# Reshaping an antibody interface on a Turicibacter acetyltransferase

The target is a GNAT family acetyltransferase from Turicibacter, possibly one domain of a larger protein. The binder, an antibody Fv, sits against a helical surface and the loops beside it.

Target sequence: MLQVVNIKQSPIGTEKAIQYIQNVWNHQNQVSQFYDEICHLSLAGDSLNDFYVLVNDEKIIGCCGLIKNDVLKKADRYPWITSLYIDEVYRGRNYGQLLMNHVIHRAQLLGYPKVYLTTGKTDYYRRHGWRELESDLNEKTNKIYYKKLTEQR

Starting Fv: VH: QVQLQQSGAELAKPGASVNLSCKASGYTFDYPRDHWVKQRPGQGLEWIGYIWDSIDFVSYNQQFKDKATLTADKSSSTAYMQLSRLTYEDSSVYYCARDPFDYETSQFLMRVWGTGTTVTVSS VL: DVLMTQIPLSLPVSLGDQASISCRSSQNLLLASGNTYLEWYLQKPGQSPKLLIYKVSNRFSGVPDRFSGSGSGTDFTLKISRVEAEDLGVYYCFQNTGPIKTFGSGTKLEIK

Predicted complex (target, then binder):
């Protein structure tokens, strides 16, 4: 069955889940020791850095992360949604949104007032309730978006 | 340019504890990681651990988990290591090192080192 | 923890000689990301260590081209094509793969 699980509860084991995520970074030319290392840190029981996989039966078909701070971003903006990926053959089925919703809910449960991400898909996020933040001058094609998580009356 | 200033030499008795400090000055990253390295006289380097304060994480070499406690004070750019239940084997020079993320290499590199603090444990 | 073993422990040389230092890890250091975070450091007497090589074979800024690193998986080598007096000291390999890091045992490069 289709489910989103923390890599610690992966049905094929944590090592395979970490390898999947590392392969995603490699294929996307996003290779960085920051991500290689922080993914392993998510195995700590009291970690504030979580990685999730989308599992169909016993096959991982996607991933997403929620990290407290990204060393490549300003320290006053946290947490970050990172490494969102769906296997090409499973795209177009709203599975990315399924992962995203899980991670947003996790950020709410942890009490964060906002959640951040960086993307080049500006039209999609604007239409789905994300607000654009003025980006640093170093990000020419990607923009920073945030979503407020505070309860409204 | 980052420089690391370590606290002065320590003389302690077996069973006691000592606190070592490592203060960064000059240019600093927003997300410092501070490593600690032990070197006994005439011996090799032993990695003790690091503190990655910005993500509330500390990593220890297994051999030092019950010996060392790493903390940091972001406001003063100072990292600390407490060594507890000292024995004669704890007599060493202790280095701190900072590994700023390098965008060219895409990794953390220990390229900034303190000059070391000598701890002597004797009765 | 990953155990890092160096040979030899002591390497006496004459100036101008080629030197070769081996480092072996107890675990494969190749990550699925394609990276191998294997580094080499030099510590001269009375000094703090200095970075020479990162990611197996890349020289850090300012390191002379007579230094070269090679290897993969569990076996790594540092070579110095023509030893100069400033190269004397203790060489350490260092695995920087995960949250727990490990230095090798060290190799002392000294004059015969």
């Amino acid at each position: 069955m289709l489910q989103v699980v923390n890599i610690k509860q992966s049905p094929i084991g944590t090592e395979k889940a970490i390898q999947y995520i590392q392969n995603v970074w490699n294929h996307q030319n996003q290779v960085s020791q920051f991500y290689d290392e922080i993914c392993h840190l998510s195995l700590a029981g009291d970690s504030l850095n979580d990685f999730y996989v989308l599992v169909n039966d016993e096959k991982i078909i996607g991933c997403c992360g929620l990290i407290k701070n990204d060393v490549l971003k300003k320290a006053d903006r946290y947490p970050w949604i990172t490494s969102l990926y769906i296997d090409e053959v499973y795209r177009g089925r709203n599975y990315g949104q399924l992962l995203m919703n899980h991670v947003i809910h996790r950020a709410q449960l942890l009490g964060y007032p906002k959640v951040y991400l960086t993307t080049g898909k500006t039209d999609y996020y604007r239409r789905h309730g994300w607000r654009e933040l003025e980006s640093d001058l170093n990000e020419k094609t990607n923009k920073i978006y945030y979503k407020k998580l505070t309860e409204q009356r | 340019q980052v420089q690391l200033q370590q606290s002065g030499a320590e003389l302690a008795k077996p069973g006691a504890s000592v606190n070592l400090s490592c203060k960064a000055s000059g240019y600093t990253f927003d997300y410092p990681r501070d490593h600690w390295v032990k070197q006994r006289p005439g011996q090799g380097l032993e990695w003790i651990g690091y503190i990655w304060d910005s993500i509330d994480f500390v990593s220890y070499n297994q051999q030092f988990k019950d010996k060392a406690t790493l903390t940091a004070d972001k406001s003063s750019s100072t990292a600390y290591m407490q060594l507890s239940r000292l024995t004669y084997e704890d007599s060493s020079v202790y280095y701190c090192a900072r590994d700023p993320f390098d965008y060219e290499t895409s990794q953390f590199l220990m390229r900034v080192w303190g000059t070391g603090t000598t701890v002597t444990v004797s009765s | 923890d990953v155990l890092m073993t160096q040979i030899p422990l002591s390497l006496p040389v004459s100036l101008g000689d080629q030197a070769s230092i081996s480092c072996r890890s107890s675990q494969n250091l190749l990550l699925a990301s394609g990276n191998t975070y294997l580094e080499w450091y030099l510590q001269k007497p009375g000094q703090s260590p200095k970075l020479l090589i990162y990611k197996v074979s890349n020289r850090f800024s300012g390191v002379p081209d007579r230094f070269s690193g090679s290897g993969s998986g569990t076996d790594f080598t540092l070579k110095i094509s023509r030893v100069e007096a400033e190269d004397l000291g203790v060489y350490y390999c260092f695995q920087n793969t995960g949250p727990i890091k490990t230095f090798g045992s060290g190799t002392k490069l000294e004059i015969k």

Numbering runs sequentially along each chain. At the outset, the Fv faces the target's helical stretch from Q33 to L41 and its loop from K68 to A75. Nothing here is measured: the structures are models, and every effect on binding is a computational judgment of a predicted interface. Each variant is built on and compared with the baseline, the best design so far.

## 1. Heavy-chain F101->I and Q107->H

In CDR-H3, F101 packs against target V71 and L72, and Q107 against target Q33. With both replaced, predicted binding is about the same, so the baseline stays.

I101 keeps only L72, and H107 just grazes Q33. Neither the ring nor the glutamine appears essential in this setting.

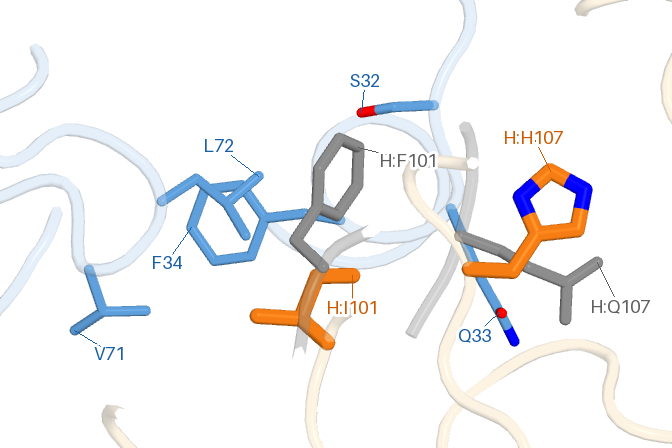
Heavy-chain F101->I and Q107->H near target Q33, V71 and L72, with old side chains gray, new ones orange and target residues blue. These views use one predicted model apiece and draw its polar contacts as dashes; some don't hold up in repeat predictions, and the text doesn't count them.

## 2. Heavy-chain Y31->F

Y31, in CDR-H1, lies against target V71, K73 and A75 and hydrogen-bonds to the backbone of K73, K74 and A75. Removing its hydroxyl is computed to be neutral, and the replacement is not kept.

F31 still touches V71 and A75 but makes no hydrogen bonds. Those bonds may do little more than repay the cost of stripping water from the hydroxyl.

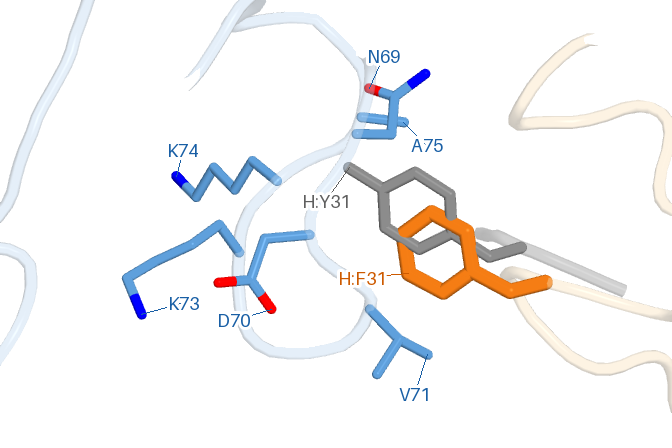
Heavy-chain Y31->F beside the target loop from N69 to A75.

## 3. Heavy-chain F57->W and light-chain N96->D

Heavy-chain F57, in CDR-H2, covers target L41 and A44. Light-chain N96, in CDR-L3, hydrogen-bonds to target Q33. The variant is predicted to bind much like the baseline, which stands.

The larger W57 finds the same partners. D96 preserves the bonds to Q33 but brings negative charge close to target E37. Either both changes are mild or their effects cancel.

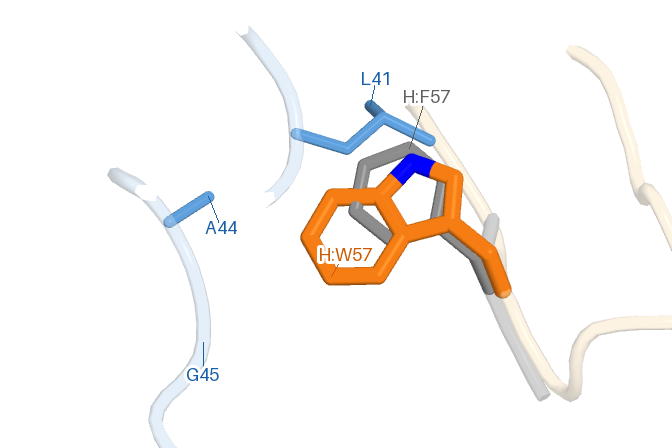
Heavy-chain F57->W with target L41, A44 and G45.

## 4. Heavy-chain D30->G and light-chain N35->R

Heavy-chain D30 has no consistent partner, and light-chain N35, in CDR-L1, only brushes target V31 and D36. Predicted binding hardly moves, and neither replacement is adopted.

G30 skims target V71, while R35 packs against V31 and forms a salt bridge with D36. A new charge pair need not help, perhaps because water competes for both partners.

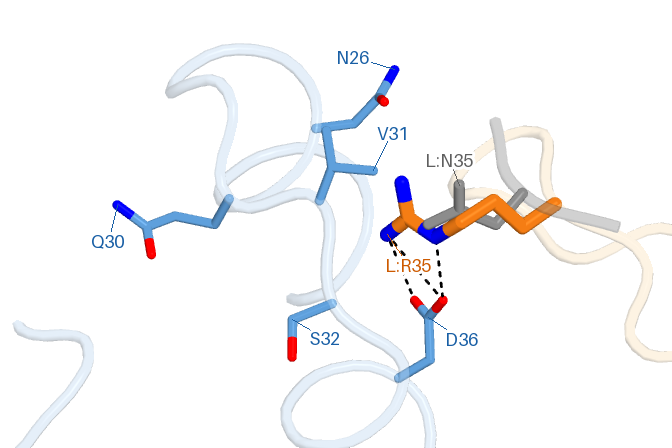
Light-chain N35->R near target V31, S32 and D36.

## 5. Heavy-chain D30->V and Y31->S

These replacements change the largely unengaged D30 and remove the Y31 ring from the target's V71–A75 stretch. The computed effect is negligible, leaving the baseline in place.

V30 grazes target V71 and K73, S31 retains only V71, and heavy-chain S54 loses its backbone bond to target N69. This edge of the interface seems forgiving, though the contacts do not explain why the losses cost so little.

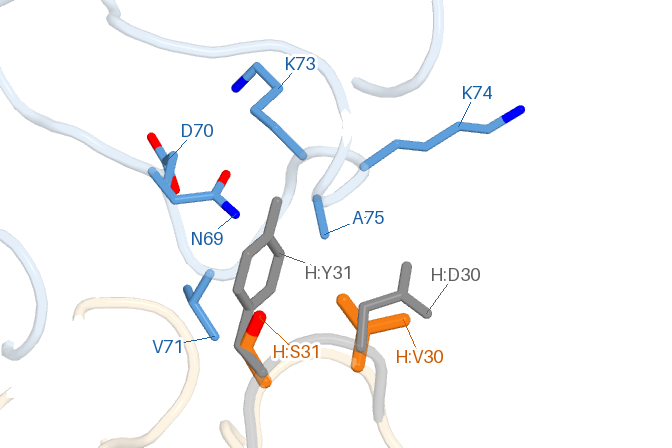
Heavy-chain D30->V and Y31->S alongside target V71, K73 and A75.

## 6. Light-chain S33->D and K101->N

S33, in CDR-L1, hydrogen-bonds to target D36, and K101, in CDR-L3, forms a salt bridge with target E37. The pair is predicted to diminish binding severely and is discarded.

No reliable pose emerges, so the new contacts are unknown. Adding a negative charge and removing a positive one opposite two acidic residues plausibly spoils the electrostatic match, but neither replacement is tested alone.

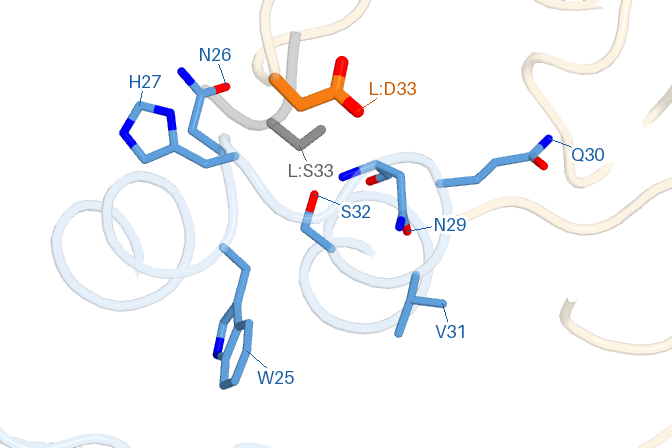
Light-chain S33->D with target N26, V31 and S32.

## 7. Heavy-chain Y103->R and light-chain L31->A

Heavy-chain Y103, in CDR-H3, rests on target L72, and light-chain L31, in CDR-L1, on target D36. This variant is predicted to bind better and becomes the baseline.

R103 keeps the L72 contact and adds hydrogen bonds to the backbone of target V71 and L72. Arginine suits such a loop, with a long stem for packing and a tip that donates to carbonyls. A31 still touches D36, and light-chain A32 and S33 gain backbone bonds to target N26 and D36, respectively, suggesting that CDR-L1 settles more snugly. A few hydrogen bonds from heavy-chain Y31 and Y50 disappear. Either replacement, or both, could supply the gain.

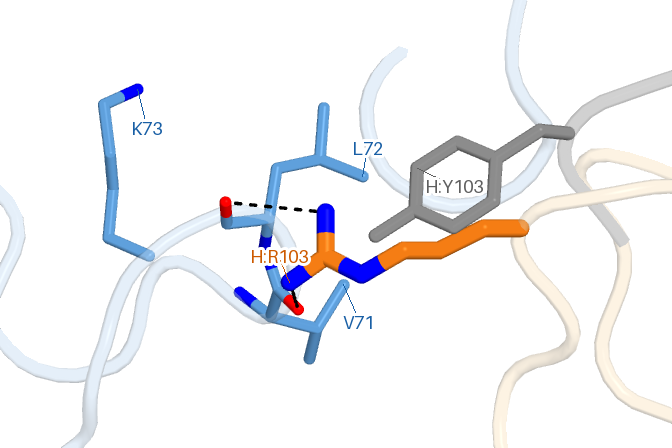
Heavy-chain Y103->R next to target V71, L72 and K73.

## 8. Light-chain S33->R and Y37->Q

Both CDR-L1 residues hydrogen-bond to target D36. Y37 also packs against target Q33 and D36 and bonds to the Q33 backbone. The combination is computed to be unfavorable and is dropped.

R33 forms no salt bridge with D36 and merely brushes target N23 and N26. Q37 keeps only the packing against Q33. Losing the bonds to D36 is a likely cause, and an opposite charge evidently offers little unless it can be positioned to pair.

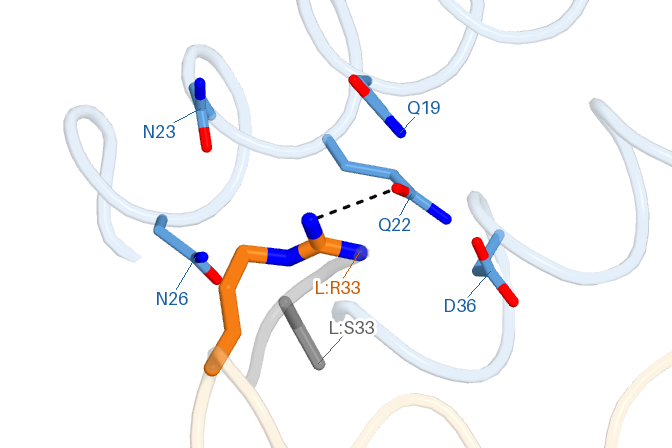
Light-chain S33->R near target N23, N26 and D36, with the old binder laid onto the new pose.

## 9. Light-chain P99->L

In the current baseline, P99 of CDR-L3 makes only glancing contact with target L41. Leucine here is predicted to boost binding and is carried forward.

L99 packs against both H40 and L41 on the target helix. Its longer nonpolar side chain probably covers surface that proline reaches poorly, outweighing a lost backbone bond between light-chain G98 and target E37.

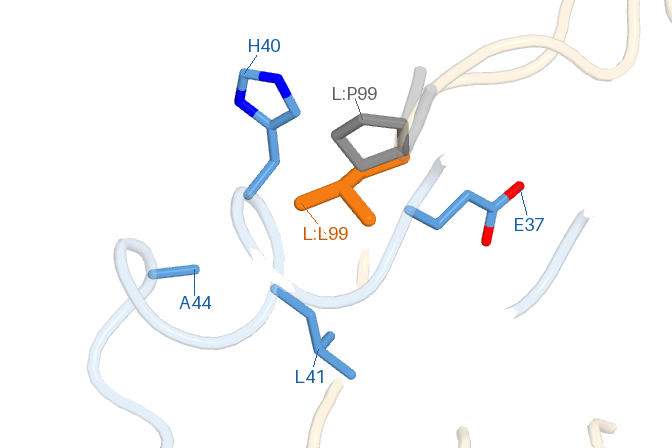
Light-chain P99->L facing target E37, H40, L41 and A44.

## 10. Heavy-chain F101->V and S106->Q

F101 contacts target V71 and L72. S106, also in CDR-H3, sits against target S32 and shares a backbone-to-backbone hydrogen bond with target Q33. The variant is predicted to bind far worse, so the baseline holds.

The model cannot place it with confidence. Valine may be too small to span the loop contacts, or glutamine too bulky where the backbones meet. The earlier tolerance of I101 casts some suspicion on Q106 without settling the matter.

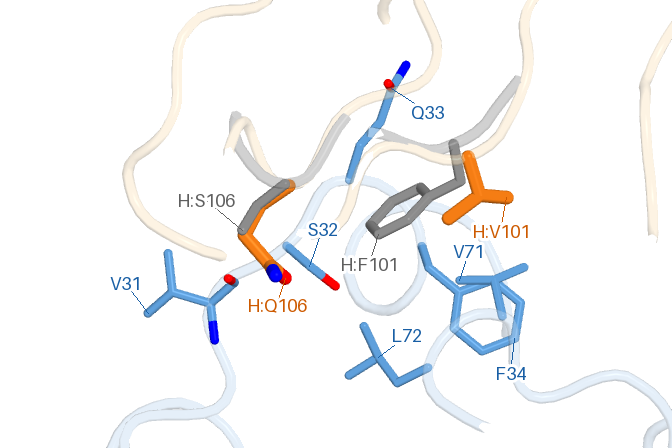
Heavy-chain F101->V and S106->Q near target S32, Q33, V71 and L72, with the variant laid onto the earlier design's pose.

## 11. Heavy-chain F108->Y

F108, in CDR-H3, nestles against target Q33, F34 and V71, and its backbone bonds to Q33. Adding a hydroxyl is computed to be strongly unfavorable, and phenylalanine stays.

Y108 keeps Q33 and F34 but loses V71, while heavy-chain Y31 and W52 also give up contacts with that target loop. Other contacts form, so the exchange does not fully explain the large penalty. The hydroxyl may be crowded or lack a partner in this mostly nonpolar spot.

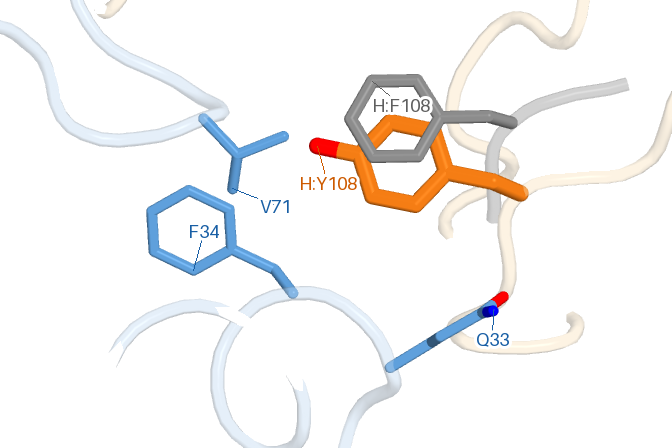
Heavy-chain F108->Y with target Q33, F34 and V71.

## 12. Heavy-chain F101->Y and light-chain N35->D

Heavy-chain F101 lies on target V71 and L72, while light-chain N35 lightly touches target V31 and D36. Together, the replacements are predicted to diminish binding sharply and are set aside.

Y101 trades L72 for target F34. D35 has no stable partner, and light-chain A31 and S33 each lose an interaction with D36. Repulsion from D36 could be displacing CDR-L1, although the shifted aromatic ring may also contribute.

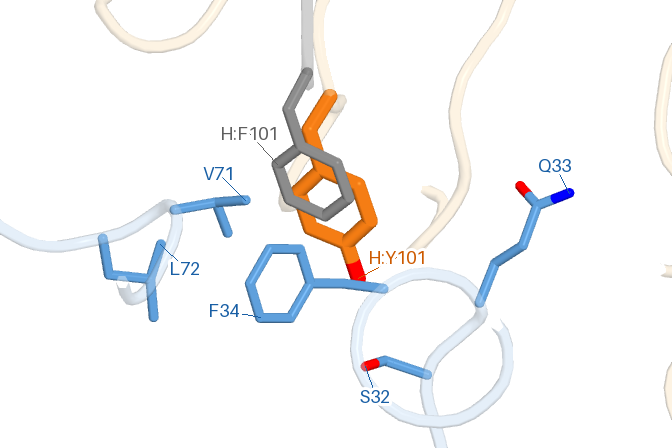
Heavy-chain F101->Y among target F34, V71 and L72.

## 13. Heavy-chain R33->P and light-chain Y37->W

Heavy-chain R33, in CDR-H1, forms a salt bridge with target E37. Light-chain Y37 packs against and hydrogen-bonds to target Q33 and D36. Predicted binding is far worse, and the baseline is retained.

There is no trustworthy pose to inspect. Proline cannot make the salt bridge and may distort the loop, while tryptophan adds bulk and lacks tyrosine's hydroxyl. Either could account for the result.

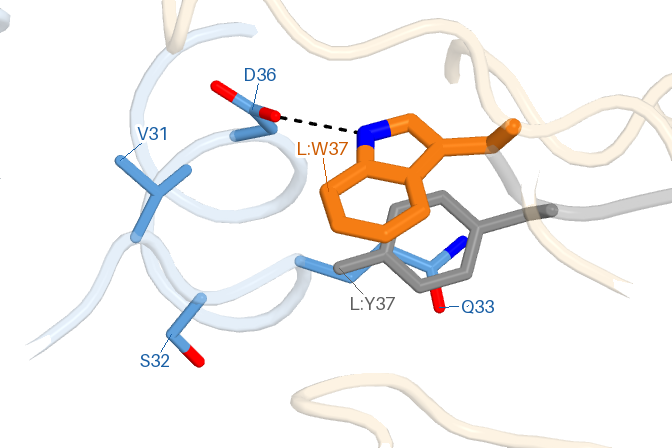
Light-chain Y37->W beside target S32, Q33 and D36.

## 14. Heavy-chain Y31->F and I55->E

Y31 now packs against target N69, D70, V71 and A75 and bonds to the backbone of D70 and K73. I55, in CDR-H2, touches target L41, D46 and N69. This pair is predicted to boost binding greatly and forms the new baseline.

F31 preserves the packing without the hydrogen bonds. E55 bonds to target N49 and N69, whose amides suit a carboxylate, and heavy-chain D56 and F101 gain contacts with target L48 and S32, respectively. Y31->F was neutral alone, which points toward E55, but that comparison used an earlier baseline and the two may cooperate.

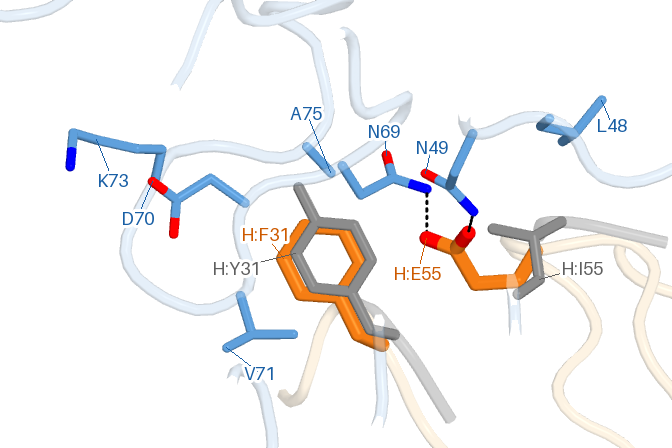
Heavy-chain Y31->F and I55->E near target N49, N69, V71 and A75.

## 15. Heavy-chain R103->D

R103 packs against target L72 and hydrogen-bonds to its backbone. With aspartate, the Fv is predicted to bind far worse, so arginine remains.

The resulting pose is too uncertain to read. Tyrosine and arginine both offer nonpolar surface to L72, whereas aspartate is short and cannot donate a hydrogen bond to a carbonyl, which likely explains the loss.

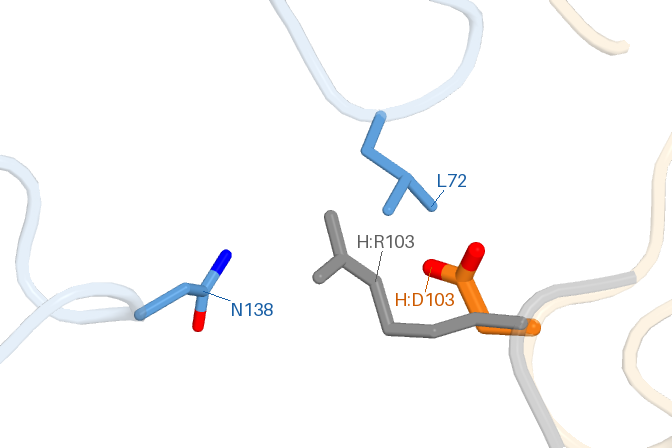
Heavy-chain R103->D near target L72 and N138, with the variant laid onto the earlier design's pose.

## The resulting design

Variant 14 is the best overall, with a confidently modelled interface and far better predicted binding than the start. It carries heavy-chain Y31->F, I55->E and Y103->R, plus light-chain L31->A and P99->L.

Final Fv: VH: QVQLQQSGAELAKPGASVNLSCKASGYTFDFPRDHWVKQRPGQGLEWIGYIWDSEDFVSYNQQFKDKATLTADKSSSTAYMQLSRLTYEDSSVYYCARDPFDRETSQFLMRVWGTGTTVTVSS VL: DVLMTQIPLSLPVSLGDQASISCRSSQNLLAASGNTYLEWYLQKPGQSPKLLIYKVSNRFSGVPDRFSGSGSGTDFTLKISRVEAEDLGVYYCFQNTGLIKTFGSGTKLEIK

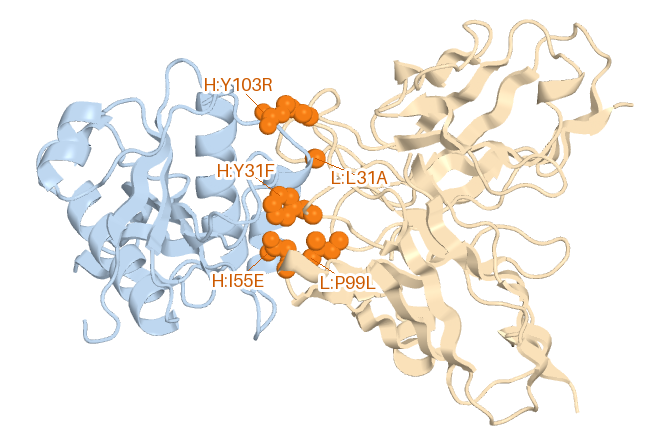
The whole final complex, with the target pale blue, the binder pale orange and side chains that differ from the start as orange spheres.

## What this target wants from a binder

At the acidic target residues D36 and E37, the predictions favor well-placed donors and positive charges: light-chain S33, Y37 and K101, and heavy-chain R33. These were changed only in pairs, so their individual importance is uncertain.

They also favor nonpolar packing, with heavy-chain F108 against target Q33 and F34, and light-chain L99 over target H40 and L41. Along the target's N69–A75 loop, the preferred heavy chain offers rings at 31 and 101, a long donor at 103, and a glutamate at 55 that bonds to target N49 and N69.

The clearest things to avoid are a hydroxyl on heavy-chain F108 and aspartate at heavy-chain 103. Paired replacements also caution against aspartate at light-chain 33 or 35 and extra bulk at heavy-chain 106. Heavy-chain 30 and 107 appear more permissive.